Designing a nanobody against an archaeal protease inhibitor

The target is an archaeal protein of the protease inhibitor I42 family, or possibly one domain of it: MPSKIELIVGEKHSLRLKGLGAAGYNWEYRIEEIEKVVSVSLDFVDDGKKTGPLPPGYSLDVLVTIEALVPGHATIQLAQQRSWEKGKHPLKKHIIEIFVKS

The starting nanobody, numbered sequentially along its chain: QVQLQESGGGLVQPGGSLRLSCAASGRTISTSAASWFRQAPGKEREFVAVALRNSGNTFYADSVQGRFTVSRDDAKNTVYLQMNSLKPEDTAVYYCAILDRGYGDYSGMYWGQGTQVTVSS

Co-folded model of the target and the binder:
Amino acid sequence: MPSKIELIVGEKHSLRLKGLGAAGYNWEYRIEEIEKVVSVSLDFVDDGKKTGPLPPGYSLDVLVTIEALVPGHATIQLAQQRSWEKGKHPLKKHIIEIFVKS
Amino acid sequence: QVQLQESGGGLVQPGGSLRLSCAASGRTISTSAASWFRQAPGKEREFVAVALRNSGNTFYADSVQGRFTVSRDDAKNTVYLQMNSLKPEDTAVYYCAILDRGYGDYSGMYWGQGTQVTVSS
């Protein structure tokens, strides 16, 4: 997992995270920026298959997409956690510094 | 001001069926994954089912696969859980949850208050 990413305005960067959704863990993000420098989205990786049973313990991966909007700096925190477990540390955490140039 | 309101819980005999509804207000859910969790007394809350955005794909916990069907009606801003062939081990409080994966400064989960399902003779 990179700790620093440099982007040009209009560029998209994607990261793939291992999911544990069957166990109730979700990836969540937070962006720290003075102005809106990036947009972030999370989506389950969907290979186009129809609905069906998952094997025991199977969880979908999560695709993080970062889009550079204007020049500047943003910090993205990603945490894998159960939202009902207040006060517990995340299972995994990543901090990514984003630098956007024209 | 997102509110999620579950309904449709109750007492049912083994082998019976119930349909749960989760009506969302204050925010459209079409851009979010919509899911059901449940919590039995003395147990941790567990995943039951999820309907991904764009209505096509659903996924289930092993314990309910083939018996439960999750669906969504984005025009009505509502998520459903059809529960068939109910067993006593399905007894739990069922929670609707929406994962906010939008384009804001953070993502998070929003929860309903829960609806009780009791499967007993």
């Amino acid at each position: 997992m990179p700790s620093k990413i440099e982007l040009i305005v209009g560029e998209k960067h994607s990261l793939r995270l291992k999911g544990l959704g069957a166990a109730g863990y979700n990836w969540e993000y937070r962006i720290e920026e003075i102005e809106k420098v990036v947009s972030v989205s999370l989506d389950f990786v969907d290979d186009g298959k129809k609905t069906g049973p998952l094997p025991p313990g199977y969880s979908l991966d999560v695709l993080v997409t970062i889009e550079a909007l204007v020049p500047g700096h943003a910090t993205i925190q990603l945490a894998q956690q159960r939202s009902w477990e207040k006060g517990k540390h995340p299972l995994k955490k990543h901090i990514i510094e984003i630098f956007v140039k024209s | 001001q997102v509110q999620l309101q579950e309904s449709g819980g109750g007492l049912v005999q083994p082998g019976g069926s119930l349909r749960l509804s989760c009506a969302a207000s204050g925010r459209t859910i079409s851009t979010s994954a919509a899911s059901w969790f449940r919590q039995a007394p003395g147990k941790e809350r567990e995943f039951v089912a999820v309907a991904l955005r764009n209505s096509g794909n659903t996924f289930y916990a092993d314990s309910v696969q083939g018996r439960f069907t999750v669906s969504r009606d984005d025009a009505k801003n509502t998520v459903y859980l059809q529960m068939n062939s109910l067993k006593p081990e399905d007894t739990a409080v069922y929670y609707c949850a929406i994962l906010d994966r939008g384009y804001g400064d953070y993502s998070g989960m929003y929860w309903g208050q829960g609806t009780q399902v009791t499967v007993s003779s």

All structures and binding effects here were computed rather than measured, and may be mistaken.

The first design changed binder Gly56 to Tyr and Phe59 to Asn in CDR2, and Ser107 to Ala in CDR3. Gly56 had no steady contact, Phe59 packed against the target's Leu54 and Leu60, and Ser107 hydrogen-bonded to the backbone of target Tyr29. Predicted association was disfavored relative to the starting sequence, which remained the reference, the best design so far. No reliable pose emerged. A small polar Asn probably suited the leucines poorly, though any of the three substitutions could have been responsible.

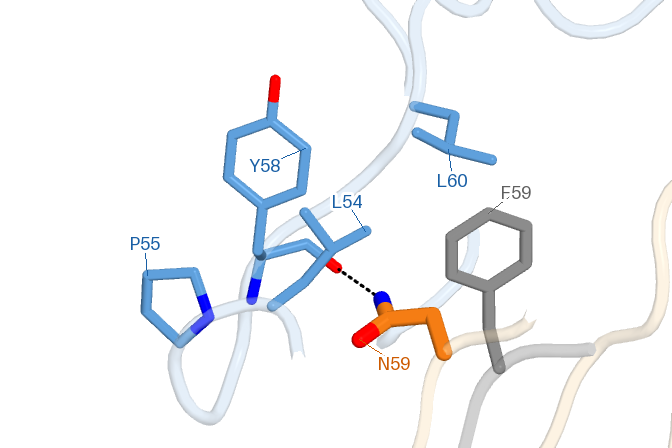
Binder Phe59 to Asn near target Leu54 and Leu60, with the old side chain gray, the new one orange and target residues blue. The close-ups each come from a single predicted structure, whose polar contacts are dashed; the description keeps to bonds found in a majority of the models.

The next design changed Ala33 to Asp in CDR1, where the alanine rested against the target's Phe44. Predicted affinity rose, and this became the reference. Asp33 still packed on Phe44, while in CDR3 Arg101 gained a backbone hydrogen bond with target Leu42, Asp105 gained a salt bridge with target Lys36, and Gly102 lost its bond to target Tyr29. The local contact did not explain the gain, which may have come from CDR3 settling differently.

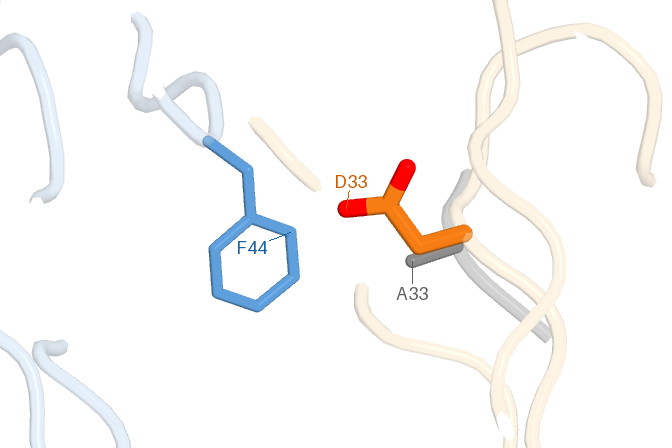
Binder Ala33 to Asp beside target Phe44.

Arg101 to Pro and Tyr103 to Arg were then tried together in CDR3. Arg101 lay against the target's Leu42 and Phe44, and the backbone of Tyr103 bonded to target Tyr29. The prediction was a large setback, with no dependable pose. Proline lacks an amide hydrogen and restricts the backbone, so it may have disturbed the pairing with Leu42, but its effect could not be separated from that of Arg103.

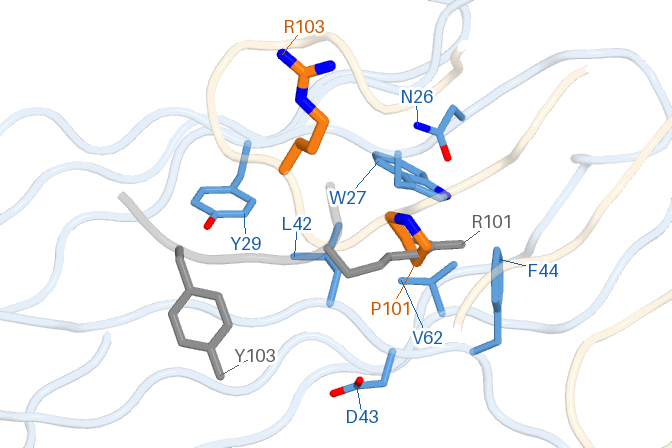
Binder Arg101 to Pro and Tyr103 to Arg, with target Tyr29, Leu42 and Phe44.

Arg101 to Met was tested alone, at the same contact with target Leu42 and Phe44. Modelled association was strongly disfavored relative to the reference, and the binder could not be placed with confidence. Methionine can make the same backbone bonds, so something about the side chain mattered in this background, though the contacts did not reveal what.

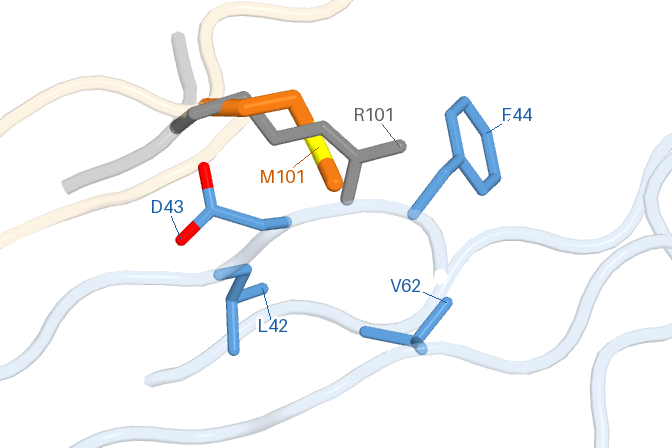
Binder Arg101 to Met near target Leu42, Asp43 and Phe44.

Another design combined Thr31 to Asn in CDR1, Asn54 to Ser in CDR2 and Asp105 to Arg in CDR3. Thr31 had no steady contact, and Asn54 only grazed target Asp43. Asp105 paired its backbone with the target's Ile31 and formed a salt bridge with Lys36, but sat near the like-charged Glu33. Computed affinity rose, and all three were carried forward. Arg105 kept the backbone bond and formed a salt bridge with target Glu33, while Asn31 and Ser54 made no lasting contact. Turning repulsion into attraction was the likeliest benefit, although it was not tested alone.

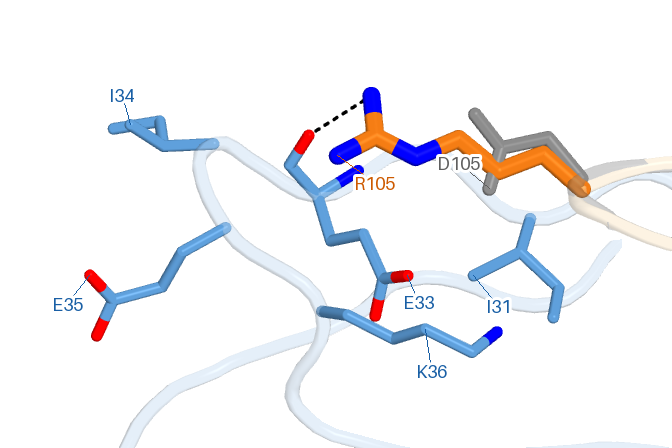
Binder Asp105 to Arg among target Ile31, Glu33 and Lys36.

Arg53 to Tyr in CDR2 came paired with Arg105 to Gly. Arg53 formed a salt bridge with the target's Asp43 and bonded to the backbone of Leu42, while Arg105 engaged target Ile31 and Glu33. The modelled result was a major setback, without a trustworthy pose. Neither replacement could form a salt bridge, and removing both positive charges from an acidic surface may have been too much.

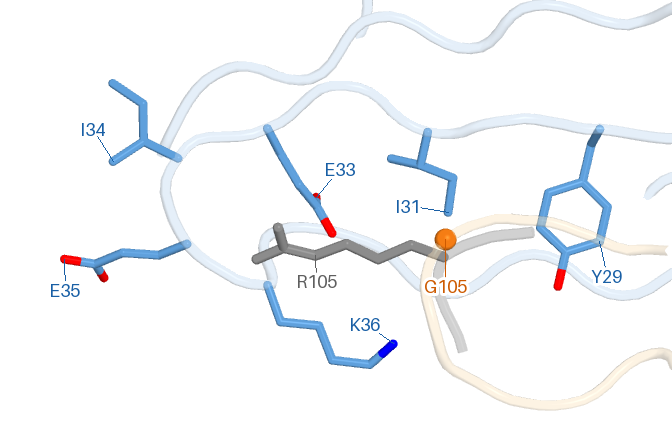
Binder Arg105 to Gly near target Ile31, Glu33 and Lys36.

The following design changed Phe59 to Thr and Gly104 to Ser. Phe59 packed against the target's Asp46, Leu54 and Leu60, and the backbone of Gly104 bonded to target Tyr29. Predicted association was heavily disfavored, and no clear binding mode appeared. As with Asn earlier, a small polar residue at 59 probably covered the leucines poorly. A side chain at 104 might also have crowded the loop.

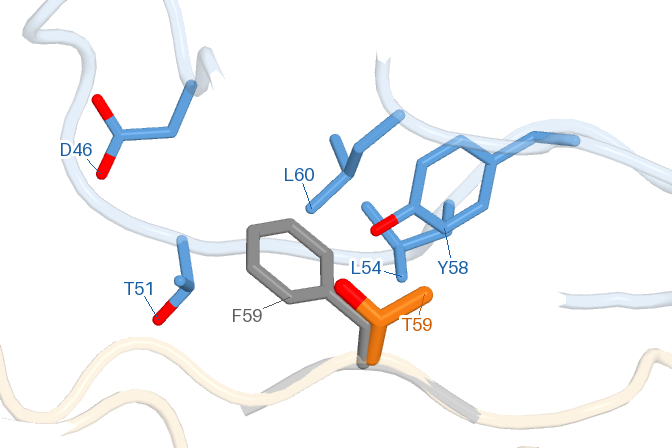
Binder Phe59 to Thr, laid onto the reference pose, with target Asp46, Leu54 and Leu60.

Thr58 to Ile in CDR2 was combined with Ser107 to Gly. Thr58 only brushed target Thr51, whereas Ser107 packed on target Tyr29 and bonded to it through both backbone and side chain. Expected affinity rose, making this the reference. Ile58 had no steady contact, and Gly107 kept only the backbone bond. Elsewhere, binder Asp33 gained a bond to the backbone of target Phe44 but approached the like-charged Asp43, Arg53 lost its bonds to the target, and Phe59 slipped off target Leu60. These contacts did not readily explain the gain, though glycine may have let CDR3 sit more comfortably on the strand.

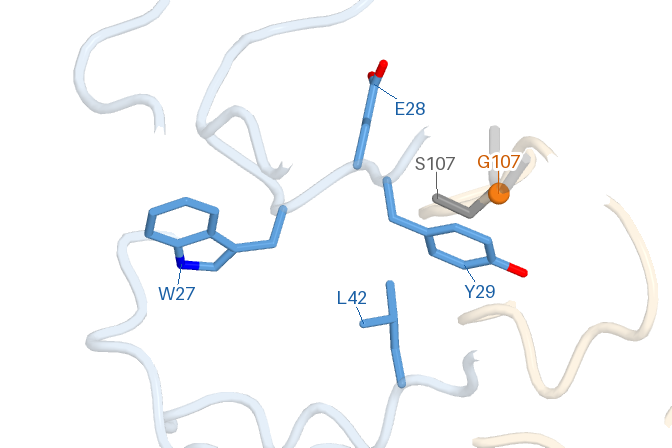
Binder Ser107 to Gly beside target Trp27, Glu28 and Tyr29.

Next came Asn57 to Glu in CDR2 with Arg105 to Gln. Asn57 hydrogen-bonded to the target's Asp46, and Arg105 still held target Ile31 and Glu33. The prediction was a severe setback, with the pose left uncertain. Glu57 would have put a negative charge beside Asp46, a plausible source of repulsion, and Gln105 gave up the salt bridge at the same time.

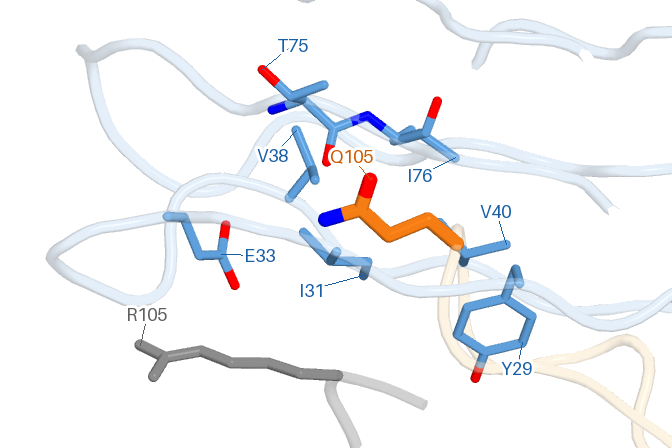
Binder Arg105 to Gln, laid onto the reference pose, near target Tyr29, Ile31 and Glu33.

Gly108 to Tyr and Met109 to Trp altered neighboring CDR3 positions. Gly108 only skimmed the target's Trp27, Glu28, Tyr29 and Leu42, and Met109 packed on target Asn26 and Phe44. Association was predicted to be favored over the reference, and both were kept. Tyr108 lay against the target's Glu28 and Arg30, while Trp109 retained the methionine's contacts and added packing and a backbone bond to Glu28. Binder Arg53 regained its salt bridge, and Ser54 took over from Asp33 in bonding to the backbone of target Phe44. The broad rings probably covered more of the strand's surface, though their separate contributions were unknown.

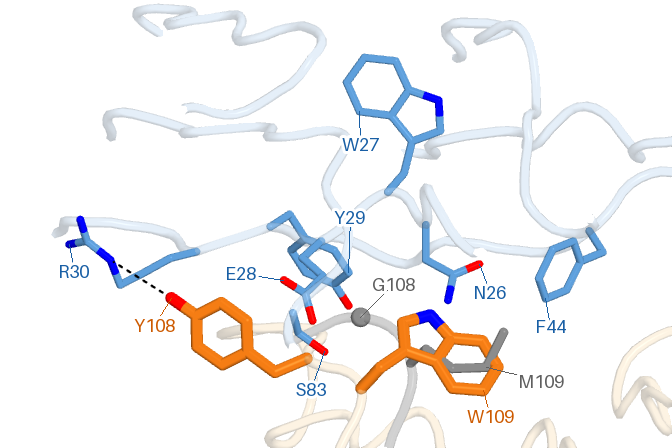
Binder Gly108 to Tyr and Met109 to Trp, with target Asn26, Glu28, Arg30 and Phe44.

In CDR2, Leu52 to Trp was tried with Ser54 to Arg. Leu52 sat against the target's Phe44, Asp46 and Leu60, and Ser54 bonded to the backbone of Phe44. Predicted affinity fell sharply, and no convincing pose was found. Both replacements were much larger and may not have fitted so close to the target.

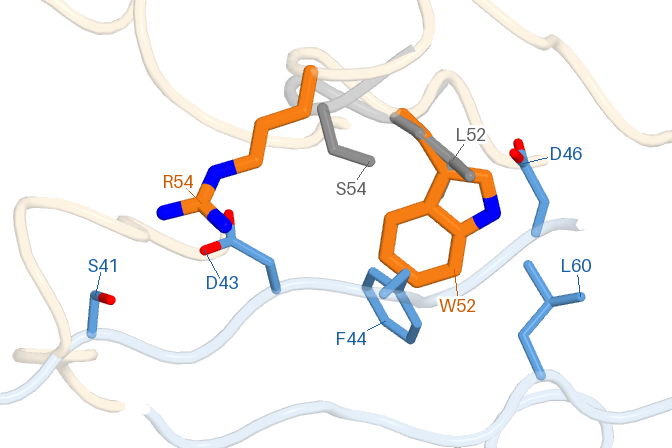
Binder Leu52 to Trp and Ser54 to Arg, laid onto the reference pose, near target Phe44, Asp46 and Leu60.

Gly104 to Met and Tyr106 to Pro involved residues that bound through their backbones, Gly104 to target Val40 and Tyr106 to target Tyr29. This was computed to be a large setback, with no settled pose. Proline could have broken the backbone pairing, and methionine, like serine before it, may have intruded where only glycine fitted.

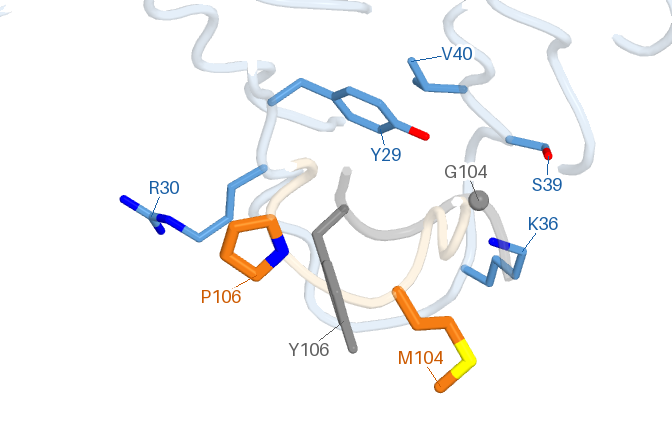
Binder Gly104 to Met and Tyr106 to Pro, laid onto the reference pose, with target Tyr29, Arg30 and Val40.

Leu52 to Thr and Tyr106 to Val revisited the packing on target Phe44, Asp46 and Leu60 and the backbone bond to target Tyr29. Modelled association was strongly disfavored, again without a reliable pose. Poor results with both a larger and a smaller residue suggested that leucine's size suited position 52, but each design also carried another substitution. Here, losing the ring at 106 could equally have mattered.

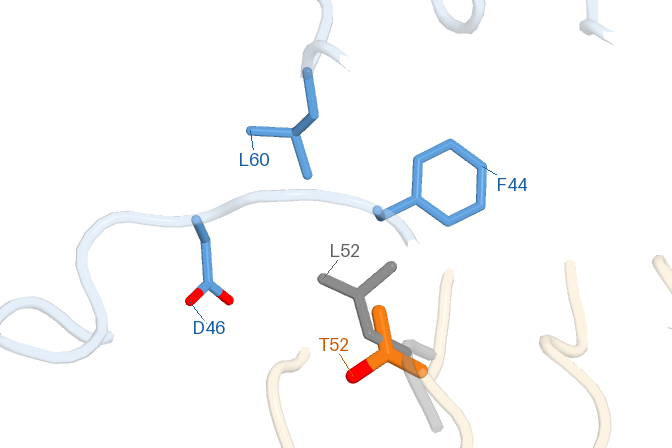
Binder Leu52 to Thr, laid onto the reference pose, beside target Phe44, Asp46 and Leu60.

Arg101 to Ile was combined with Arg105 to Ser. By now Arg101 bonded to the backbone of target Leu42 and formed a salt bridge with Asp43, while Arg105 retained its links to target Ile31 and Glu33. Predicted affinity rose, and this became the reference. Ile101 lightly touched the target's Tyr29, Val40, Ser41 and Leu42. Ser105 kept the backbone bond to Ile31 and hydrogen-bonded to target Lys36. Binder Arg53 picked up the bond to Leu42, and Ser54 lost its bond to Phe44. Neither replaced arginine was essential here, perhaps because Arg53 already satisfied Asp43. Why Ile was tolerated when Met was not remained unclear, as both the background and the accompanying substitution differed.

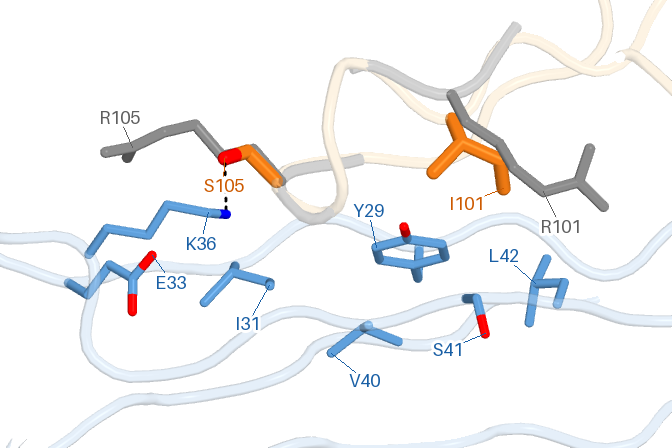
Binder Arg101 to Ile and Arg105 to Ser, with target Ile31, Lys36, Val40 and Leu42.

Tyr103 to Thr and Ser105 to Gly changed two residues that bonded to target Lys36, Tyr103 through its backbone. The prediction was a neutral change, so the reference stayed. Thr103 only grazed Lys36, Gly105 kept its backbone bond to target Ile31, and Gly104 lost its bond to target Val40. The bonds to Lys36 therefore seemed dispensable. Glycine's tolerance here also hinted that Arg53 to Tyr had been the costlier part of the earlier design containing Gly105.

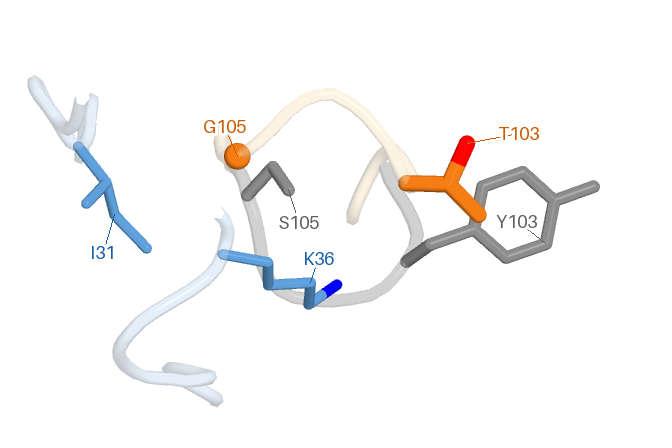
Binder Tyr103 to Thr and Ser105 to Gly near target Ile31 and Lys36.

Gly107 to Ser and Tyr108 to Gly restored two starting residues. Gly107 paired with the backbone of target Tyr29, and Tyr108 packed on target Glu28. Predicted association was strongly disfavored relative to the reference. Ser107 recovered its old contacts with Tyr29, but Gly108 hardly reached Glu28, and binder residues 104, 105 and 106 lost their bonds to target Val40, Lys36 and Tyr29, respectively. Gly107 and Tyr108 probably helped seat the whole loop, which extra local contacts from serine could not make up for.

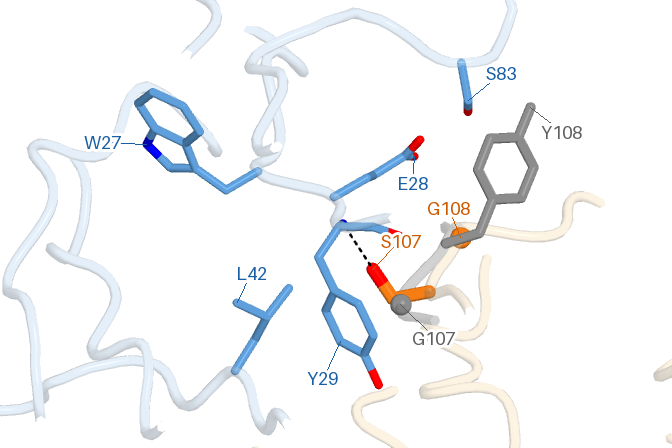
Binder Gly107 to Ser and Tyr108 to Gly beside target Trp27, Glu28 and Tyr29.

The best design overall was the one that introduced Ile101 and Ser105, and it also carried Asn31, Asp33, Ser54, Ile58, Gly107, Tyr108 and Trp109. It was predicted to bind far better than the start, with a confidently modelled interface.

Its sequence was: QVQLQESGGGLVQPGGSLRLSCAASGRTISNSDASWFRQAPGKEREFVAVALRSSGNIFYADSVQGRFTVSRDDAKNTVYLQMNSLKPEDTAVYYCAILDIGYGSYGYWYWGQGTQVTVSS

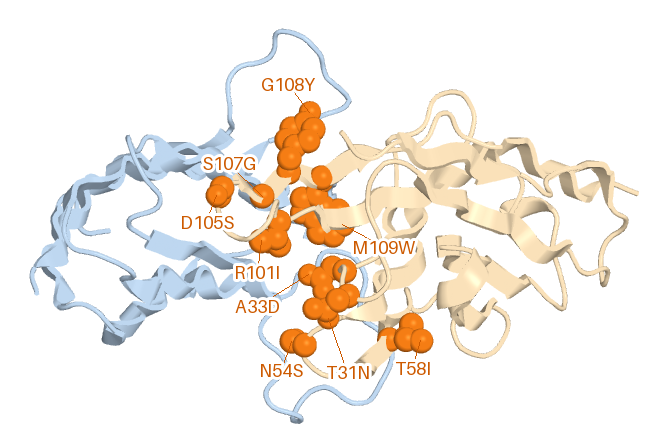
The whole final complex, with the target pale blue, the binder pale orange and side chains that differ from the start shown as orange spheres.

For this target, the predictions favored a CDR3 whose backbone bonded to the target's Tyr29, Ile31 and Val40, with glycine at binder positions 104 and 107. They favored aromatic residues at 106, 108 and 109, covering target Arg30, Glu28, Asn26 and Phe44. Position 105 was more permissive, with Arg, Ser and Gly each appearing in a competitive design.

Outside CDR3, the models favored Asp33 against target Phe44, hydrophobic Leu52 and Phe59 over the patch formed by target Phe44, Leu54 and Leu60, a positive Arg53 facing target Asp43, and a neutral hydrogen-bonding Asn57 at target Asp46. The unchanged framework also contributed, with binder Phe47 on target Ala22, Glu44 paired with target Arg82, and Arg45 and Trp111 against target Trp84.

The predictions disfavored designs with proline in the contacting stretch of CDR3, an acid facing target Asp46, bulky residues at binder positions 52 and 54, or small polar residues at 52 or 59. Most of these substitutions were tested in combination, so the evidence against any one of them remained tentative.